# Mutating a minibinder against transducin beta-like protein 2

The target is transducin beta-like protein 2 from an arachnid, possibly a single domain of it.

Target sequence: MLTVSKDGTWKLWDTNIEYTKGQEPYLLKTQNHGISSKCVCALSPDGRTVAIASVTASDVSFYSAITGDLQAELKEIHPDPIRCMLFSPDGQYLFVASGRHIRVFHNVPGFENIILGLEEAKRNAKNMSMRDRLQTQIEEAKAVLNTFGKNS

Starting binder sequence: SNVLEERRSIVRTPEGLKLTLRLIVKASMSDLDILLYAMDRVGGFPPPDRPATVVIERRGDRKVVDVEVIN

The predicted pose of the binder on its target:
């Protein structure tokens, strides 16, 4: 579960707990986003990507839920304040509603986070066949990611 | 099906090729389902580095959807 605070942080919680055993939600990650006003946020379906925006701003910040680092910013996407954000069910897109418009962005930081996960899986692979498959998947994901940077 | 009418055009503009998609759908179709349908219909046209813009407007028992992408 993702929460945002007026203290300028976002927090990721583990809420997959058994209440009958008296378990409570655990804090998984805290990161400073520097926004002092009320925010809207979205968490990608795979839990790897966080989007944060101030309700008074037209900028979107993307964070890795894996590292906590700021990955990207979308500046001045619309003059009206952002009302809400939602990732598509497959995680490929971020929908950003402001004014009468919905802007649909590719979840580029999500591809970066998928690559991070594949690289970790490759490091832990138990045999060469698995490593080769993961390397192919990494190369395919990097090729897609490069099209976002090369066509600007 | 929930989609009642669909029109698509591609024209050249100074900024590039512009795809427009207009849908008329039943008002009972959720905005999320509309967005997912629209993105499937524009398919590989949007460049990875440019957003699509969608306007959804309810008109009685229908929604009018305008999608714009510049490639």
């Amino acid at each position: 579960m993702l929460t945002v605070s007026k203290d300028g942080t976002w927090k990721l919680w583990d809420t997959n707990i058994e209440y009958t055993k008296g378990q409570e939600p655990y804090l998984l990650k805290t990161q400073n986003h520097g926004i002092s006003s009320k925010c809207v946020c979205a968490l990608s379906p795979d839990g790897r990507t966080v989007a944060i925006a101030s309700v008074t701003a037209s900028d979107v910040s993307f964070y890795s839920a894996i590292t906590g680092d700021l990955q990207a910013e979308l500046k001045e996407i619309h003059p009206d304040p952002i009302r809400c954000m939602l990732f598509s069910p497959d995680g490929q897109y971020l929908f950003v509603a402001s004014g009468r418009h919905i802007r649909v962005f590719h979840n580029v930081p999500g591809f970066e986070n998928i690559i991070l996960g594949l690289e970790e899986a490759k490091r832990n692979a138990k045999n060469m066949s698995m490593r080769d498959r993961l390397q192919t998947q990494i190369e395919e994901a990097k090729a897609v990611l490069n099209t976002f940077g090369k066509n600007s | 099906s929930n989609v009642l009418e669909e029109r698509r055009s591609i024209v050249r503009t100074p900024e590039g090729l512009k795809l427009t998609l207009r849908l008329i759908v039943k008002a009972s179709m959720s905005d999320l389902d509309i967005l997912l349908y629209a993105m499937d219909r524009v398919g590989g046209f949007p460049p990875p580095d440019r957003p699509a813009t969608v306007v959804i407007e309810r008109r009685g028992d229908r929604k009018v959807v305008d999608v714009e992408v510049i490639n």

All structures and outcomes here come from computational predictions assessed at the binding interface, not from measurements.

## 1. Ala52His

What happens to binding of the target when the binder carries Ala52His?

Prediction: Binding probably deteriorates sharply. Position 52, on the binder's third strand, makes a backbone hydrogen bond with target Val104. Histidine keeps that bond and adds packing against Val104, but its large polar ring may fit poorly beside the paired backbones. Alanine stays.

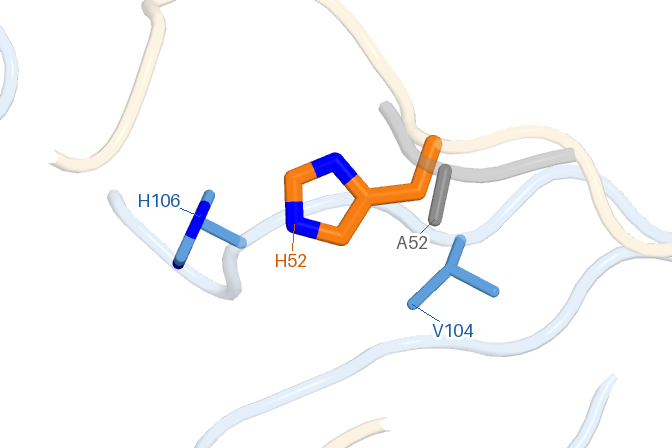
Ala52His beside target Val104 and His106, with the old side chain gray, the new one orange and target residues blue. Throughout, dashed lines are the polar contacts of just the one model drawn; the description keeps to bonds found in a majority of the models.

## 2. Ile56Trp

Is Ile56Trp likely to strengthen binding?

Prediction: No, it probably weakens it greatly. Ile56, on the same binder strand, only grazes target Ile102. With tryptophan the binder cannot be placed reliably, perhaps because there is no room for the double ring. Isoleucine stays.

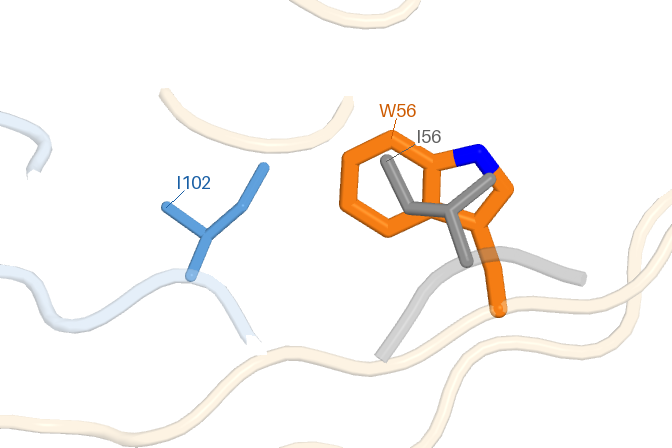
Ile56Trp beside target Ile102.

## 3. Ala52Val

How would binding shift if the binder took on Ala52Val?

Prediction: It would probably strengthen. The backbone bond to target Val104 persists, and binder Pro48 gains a backbone hydrogen bond to target His106. Compact, beta-branched valine favors strands and may steady this segment. This mutant becomes the working design.

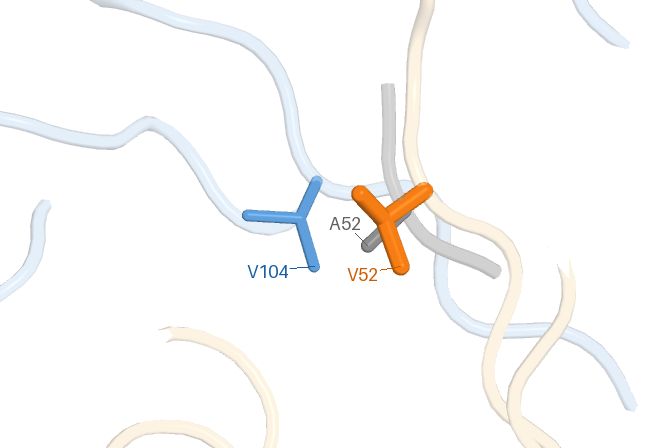
Ala52Val next to target Val104.

## 4. Leu35Phe

Is binding lost with Leu35Phe?

Prediction: Yes, it is expected to decline steeply. Leu35, in the binder's first helix, nestles against target Phe95 and Ile102. Phenylalanine is also hydrophobic, yet yields no dependable complex, suggesting that shape matters here. Leucine is kept.

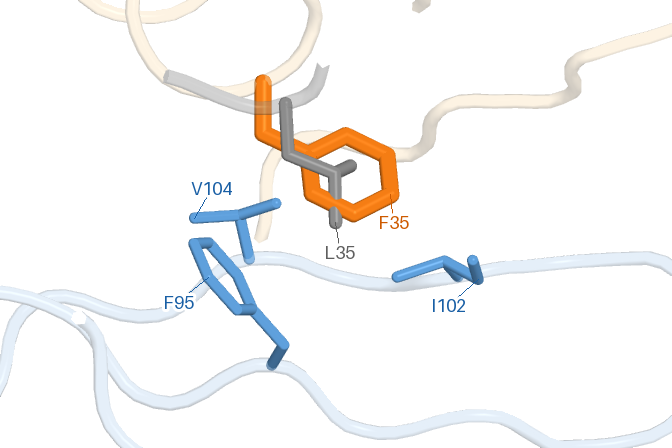
Leu35Phe with target Phe95, Ile102 and Val104.

## 5. Leu35Ile, Pro51Glu and Glu57Leu

Could Leu35Ile, Pro51Glu and Glu57Leu together boost affinity?

Prediction: No, they likely reduce it severely, and the binder's placement becomes uncertain. In the working design, Leu35 meets target Phe95 and Ile102, loop residue Pro51 rests on target Phe105, and Glu57 has no consistent partner. Disturbing either hydrophobic contact could explain the loss. All three mutations are dropped.

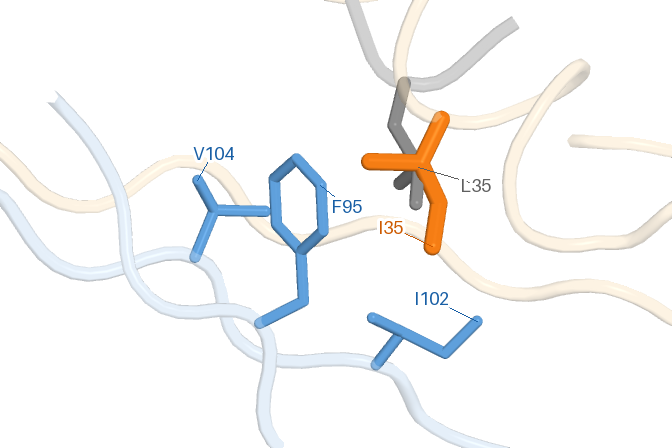
Leu35Ile with target Phe95, Ile102 and Val104.

## 6. Asp31Tyr, Val52Gly and Thr53Leu

Which direction does affinity move with Asp31Tyr, Val52Gly and Thr53Leu?

Prediction: Probably downward. Tyr31, in the binder's first helix, brushes target Ile102, and Leu53 packs against target Arg103 as well as His101. Gly52 retains its backbone bond, but binder Pro48 loses its bond to target His106. Glycine may loosen the strand, though its effect is not isolated. None is kept.

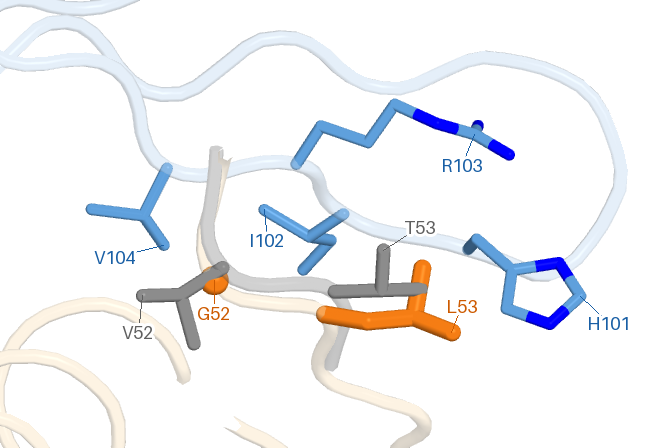
Thr53Leu and Val52Gly along target His101, Ile102, Arg103 and Val104.

## 7. Val52Met

What happens to binding when the binder carries Val52Met?

Prediction: It probably deteriorates badly. Methionine keeps the backbone bond and adds packing against target Val104, while binder Pro48 loses its bond to target His106. As with histidine, extra contact accompanies a poorer result, which suggests that this position prefers a compact residue. Valine stays.

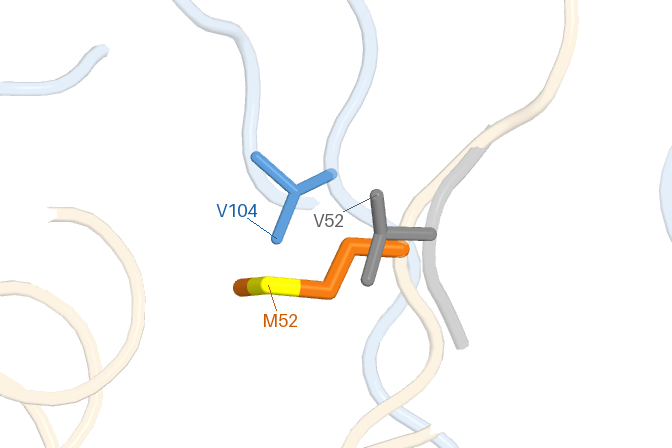
Val52Met beside target Val104.

## 8. Leu35Arg

Is Leu35Arg likely to strengthen binding?

Prediction: No, it probably weakens it drastically, and no convincing bound arrangement emerges. Arginine would bring a long, charged side chain against target Phe95 and Ile102, whose nonpolar side chains cannot compensate for the water it must shed. Leucine remains.

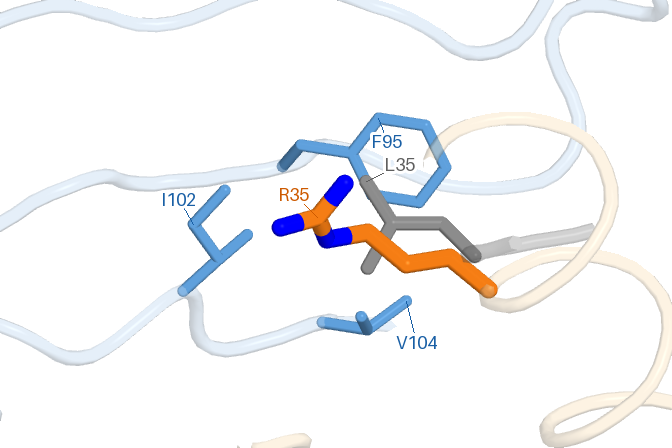
Leu35Arg with target Phe95, Ile102 and Val104.

## 9. Thr53Ser

How would binding shift if the binder took on Thr53Ser?

Prediction: It would probably not shift. Packing at this strand position moves from target His101 to Arg103, and binder Pro48 loses its bond to target His106. Neither threonine's methyl group nor that bond appears essential. The working design is unchanged.

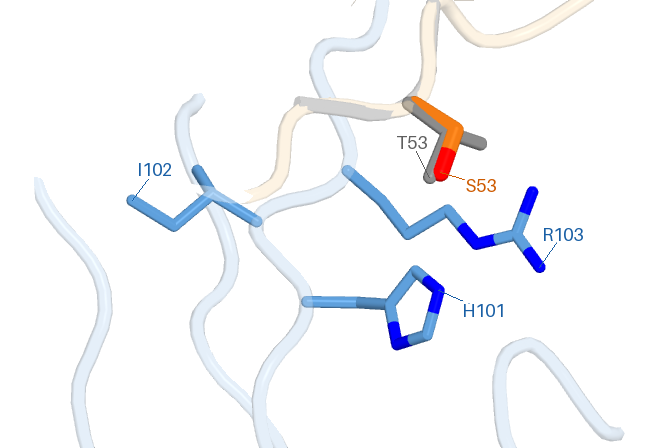
Thr53Ser near target His101, Ile102 and Arg103.

## 10. Met39Ser, Val54Met and Val55Glu

Is binding lost with Met39Ser, Val54Met and Val55Glu?

Prediction: Yes, it likely falls a long way, with no trustworthy placement of the binder. Beforehand, helix residue Met39 covers target Tyr93 and Val104, Val54 pairs with the backbone of target Ile102, and Val55 leans on target His101. Shortening the first or removing strand-favoring valines could each be costly. All three mutations are discarded.

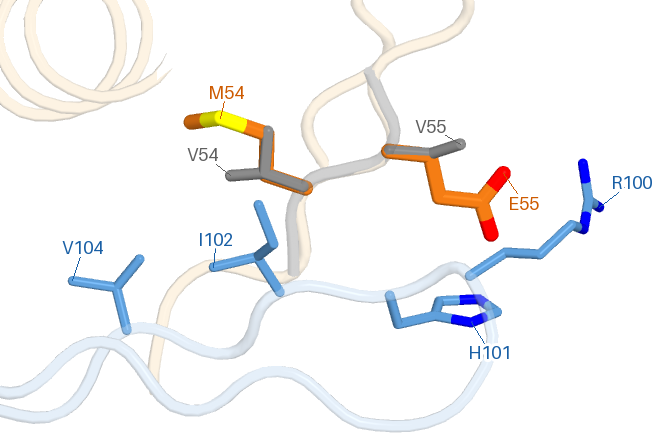
Val54Met and Val55Glu, overlaid on the earlier design's pose, near target Arg100, His101, Ile102 and Val104.

## 11. Glu15Asp, Thr53Asp and Val54Ile

Could Glu15Asp, Thr53Asp and Val54Ile boost affinity?

Prediction: Yes, they likely do. Binder Asp53 forms a salt bridge with target Arg103 and a hydrogen bond to His101, packing against both. Ile54 keeps the backbone bond to target Ile102 and, one carbon larger, reaches target Val104. Loop position 15 still makes no steady contact.

Elsewhere, binder Glu57 gains a salt bridge with target Arg100, while binder Leu32 eases off target Phe95. Complementary charge and fuller hydrophobic packing plausibly explain the gain, though no single mutation can be credited. All three join Val52 in the working design.

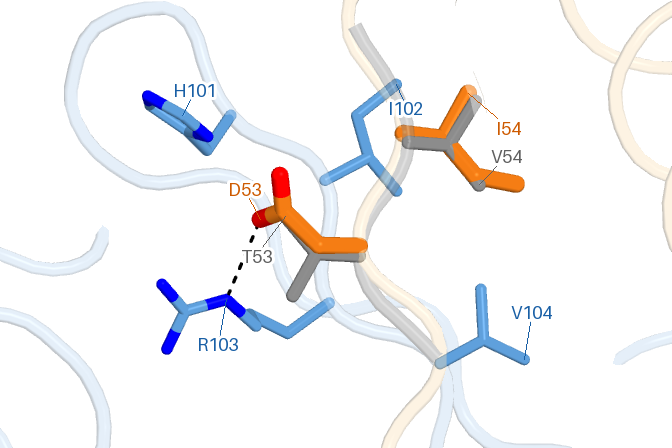
Thr53Asp and Val54Ile along target His101, Ile102, Arg103 and Val104.

## 12. Gly44Pro

Which direction does affinity move with Gly44Pro?

Prediction: Nowhere; it is expected to stay put. Neither residue engages the target steadily, and the binder's loop seems to tolerate a stiffer backbone here. Glycine is retained.

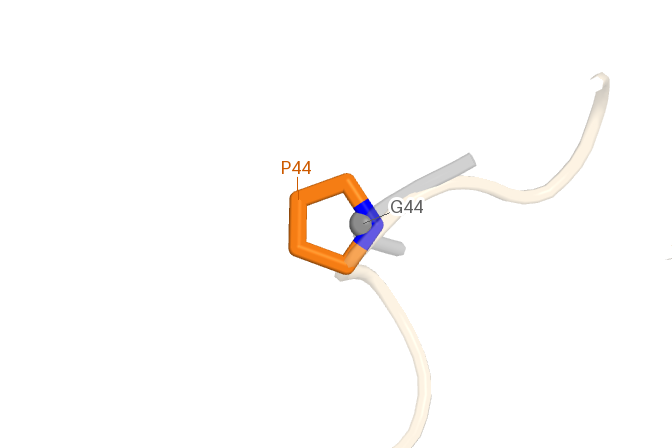
Gly44Pro, with no target residue close enough to show.

## 13. Leu32Ile, Pro51Gln and Val52Ser

What happens to binding when the binder carries Leu32Ile, Pro51Gln and Val52Ser?

Prediction: It probably deteriorates greatly. In the binder's helix, Ile32 sits more firmly on target Leu86 and Phe95, and Met39 also reaches Phe95. Ser52 keeps its backbone bond and touches target Val104. However, Gln51 gives up proline's contact with target Phe105, and binder Pro48 leaves target Phe148. These loop losses, or serine's weaker strand preference, may outweigh the gains. The mutant is set aside.

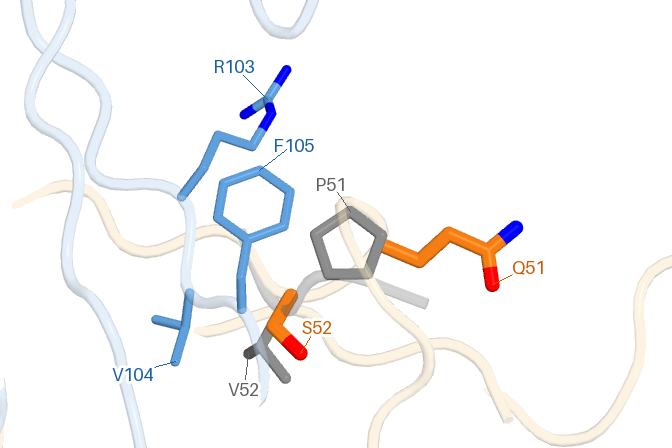
Val52Ser and Pro51Gln near target Arg103, Val104 and Phe105.

## 14. Pro51Asp, Val52Glu and Asp53Tyr

Are Pro51Asp, Val52Glu and Asp53Tyr likely to strengthen binding?

Prediction: No, they probably weaken it severely, leaving the complex ill-defined. Two negative charges replace nonpolar residues beside target Phe105 and Val104, and tyrosine cannot reproduce the salt bridge to target Arg103. Any of these could contribute, and none is carried forward.

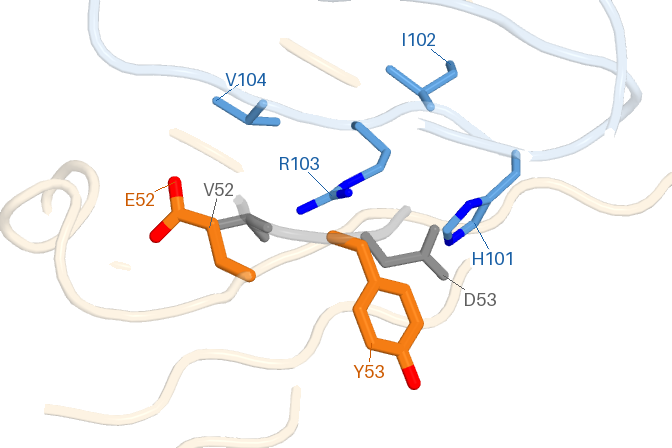
Asp53Tyr and Val52Glu with target His101, Ile102, Arg103 and Val104.

## 15. Asn2Pro

How would binding shift if the binder took on Asn2Pro?

Prediction: It would probably hold level. Position 2 lies in a loop at the binder's amino terminus, without lasting target contact before or after. Asparagine stays.

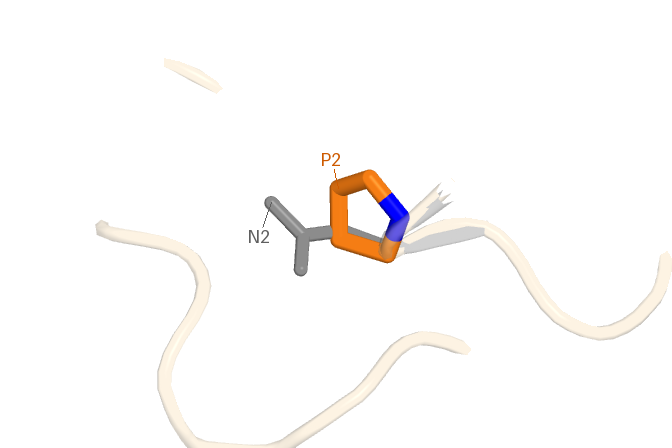
Asn2Pro, with no target residue near enough to draw.

## 16. Met39Gly

Is binding lost with Met39Gly?

Prediction: Yes, it likely drops sharply. Removing the side chain ends its packing against target Tyr93 and Val104, and glycine may also destabilize the helix. New contacts from binder Pro48 to target His106 and binder Ile56 to target Ile102 apparently cannot compensate. Methionine is kept.

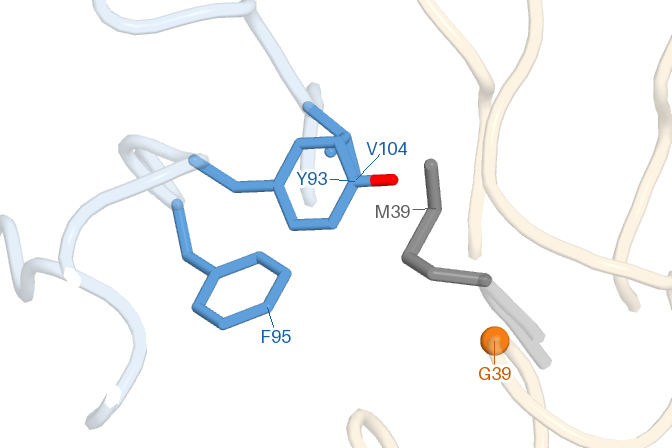
Met39Gly with target Tyr93, Phe95 and Val104.

## 17. Pro46Met

Could Pro46Met boost affinity?

Prediction: Yes, it likely does. Proline in this binder loop only skims target His106, whereas methionine lies against target Tyr93, Phe105 and His106. Its long, flexible side chain plausibly adapts to these rings. Binder Pro47 replaces Pro48 in making a backbone hydrogen bond to His106, and binder Pro51 gains contact with target Arg103. Met46 enters the working design.

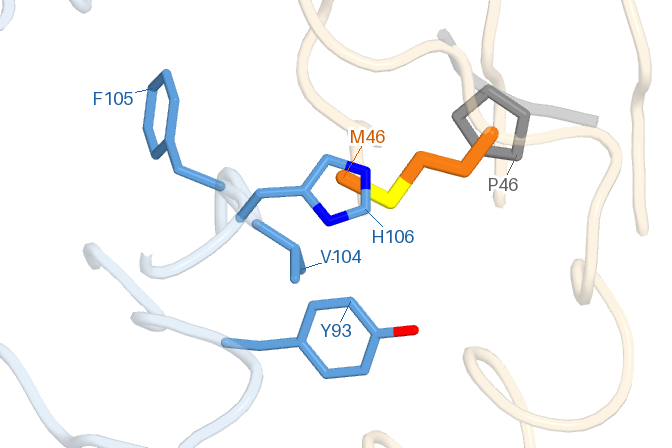
Pro46Met with target Tyr93, Val104, Phe105 and His106.

## What this target wants

The best design carries Glu15Asp, Pro46Met, Ala52Val, Thr53Asp and Val54Ile. It is predicted to bind far better than the starting binder, with a confidently modelled interface.

Final binder sequence: SNVLEERRSIVRTPDGLKLTLRLIVKASMSDLDILLYAMDRVGGFMPPDRPVDIVIERRGDRKVVDVEVIN

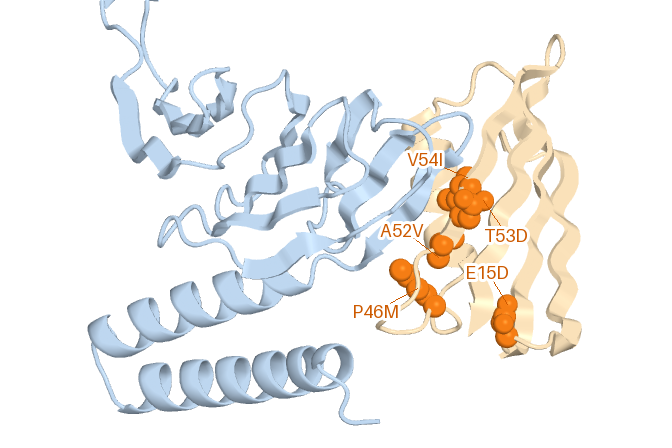
The final complex, with the target pale blue, the binder pale orange and side chains that differ from the start as orange spheres.

The predictions favor a binder strand that pairs with the backbone of target Ile102 and Val104. Along it, they favor compact valine at 52 and the combination of acidic Asp53, facing target His101 and Arg103, with hydrophobic Ile54. Binder Val55 adds packing against His101.

Around this strand, the favored contacts are largely nonpolar. The binder's helix sets Leu35 against target Phe95 and Ile102, Leu36 against target Pro89, and Met39 against target Tyr93 and Val104. Its loop offers a long hydrophobic side chain at 46, with Pro48 on target Phe148 and Pro51 on target Phe105.

The predictions disfavor histidine or methionine at binder position 52, phenylalanine or arginine at 35, tryptophan at 56 and glycine at 39. Polar replacements for Pro51 also look risky, although they appear only alongside other mutations.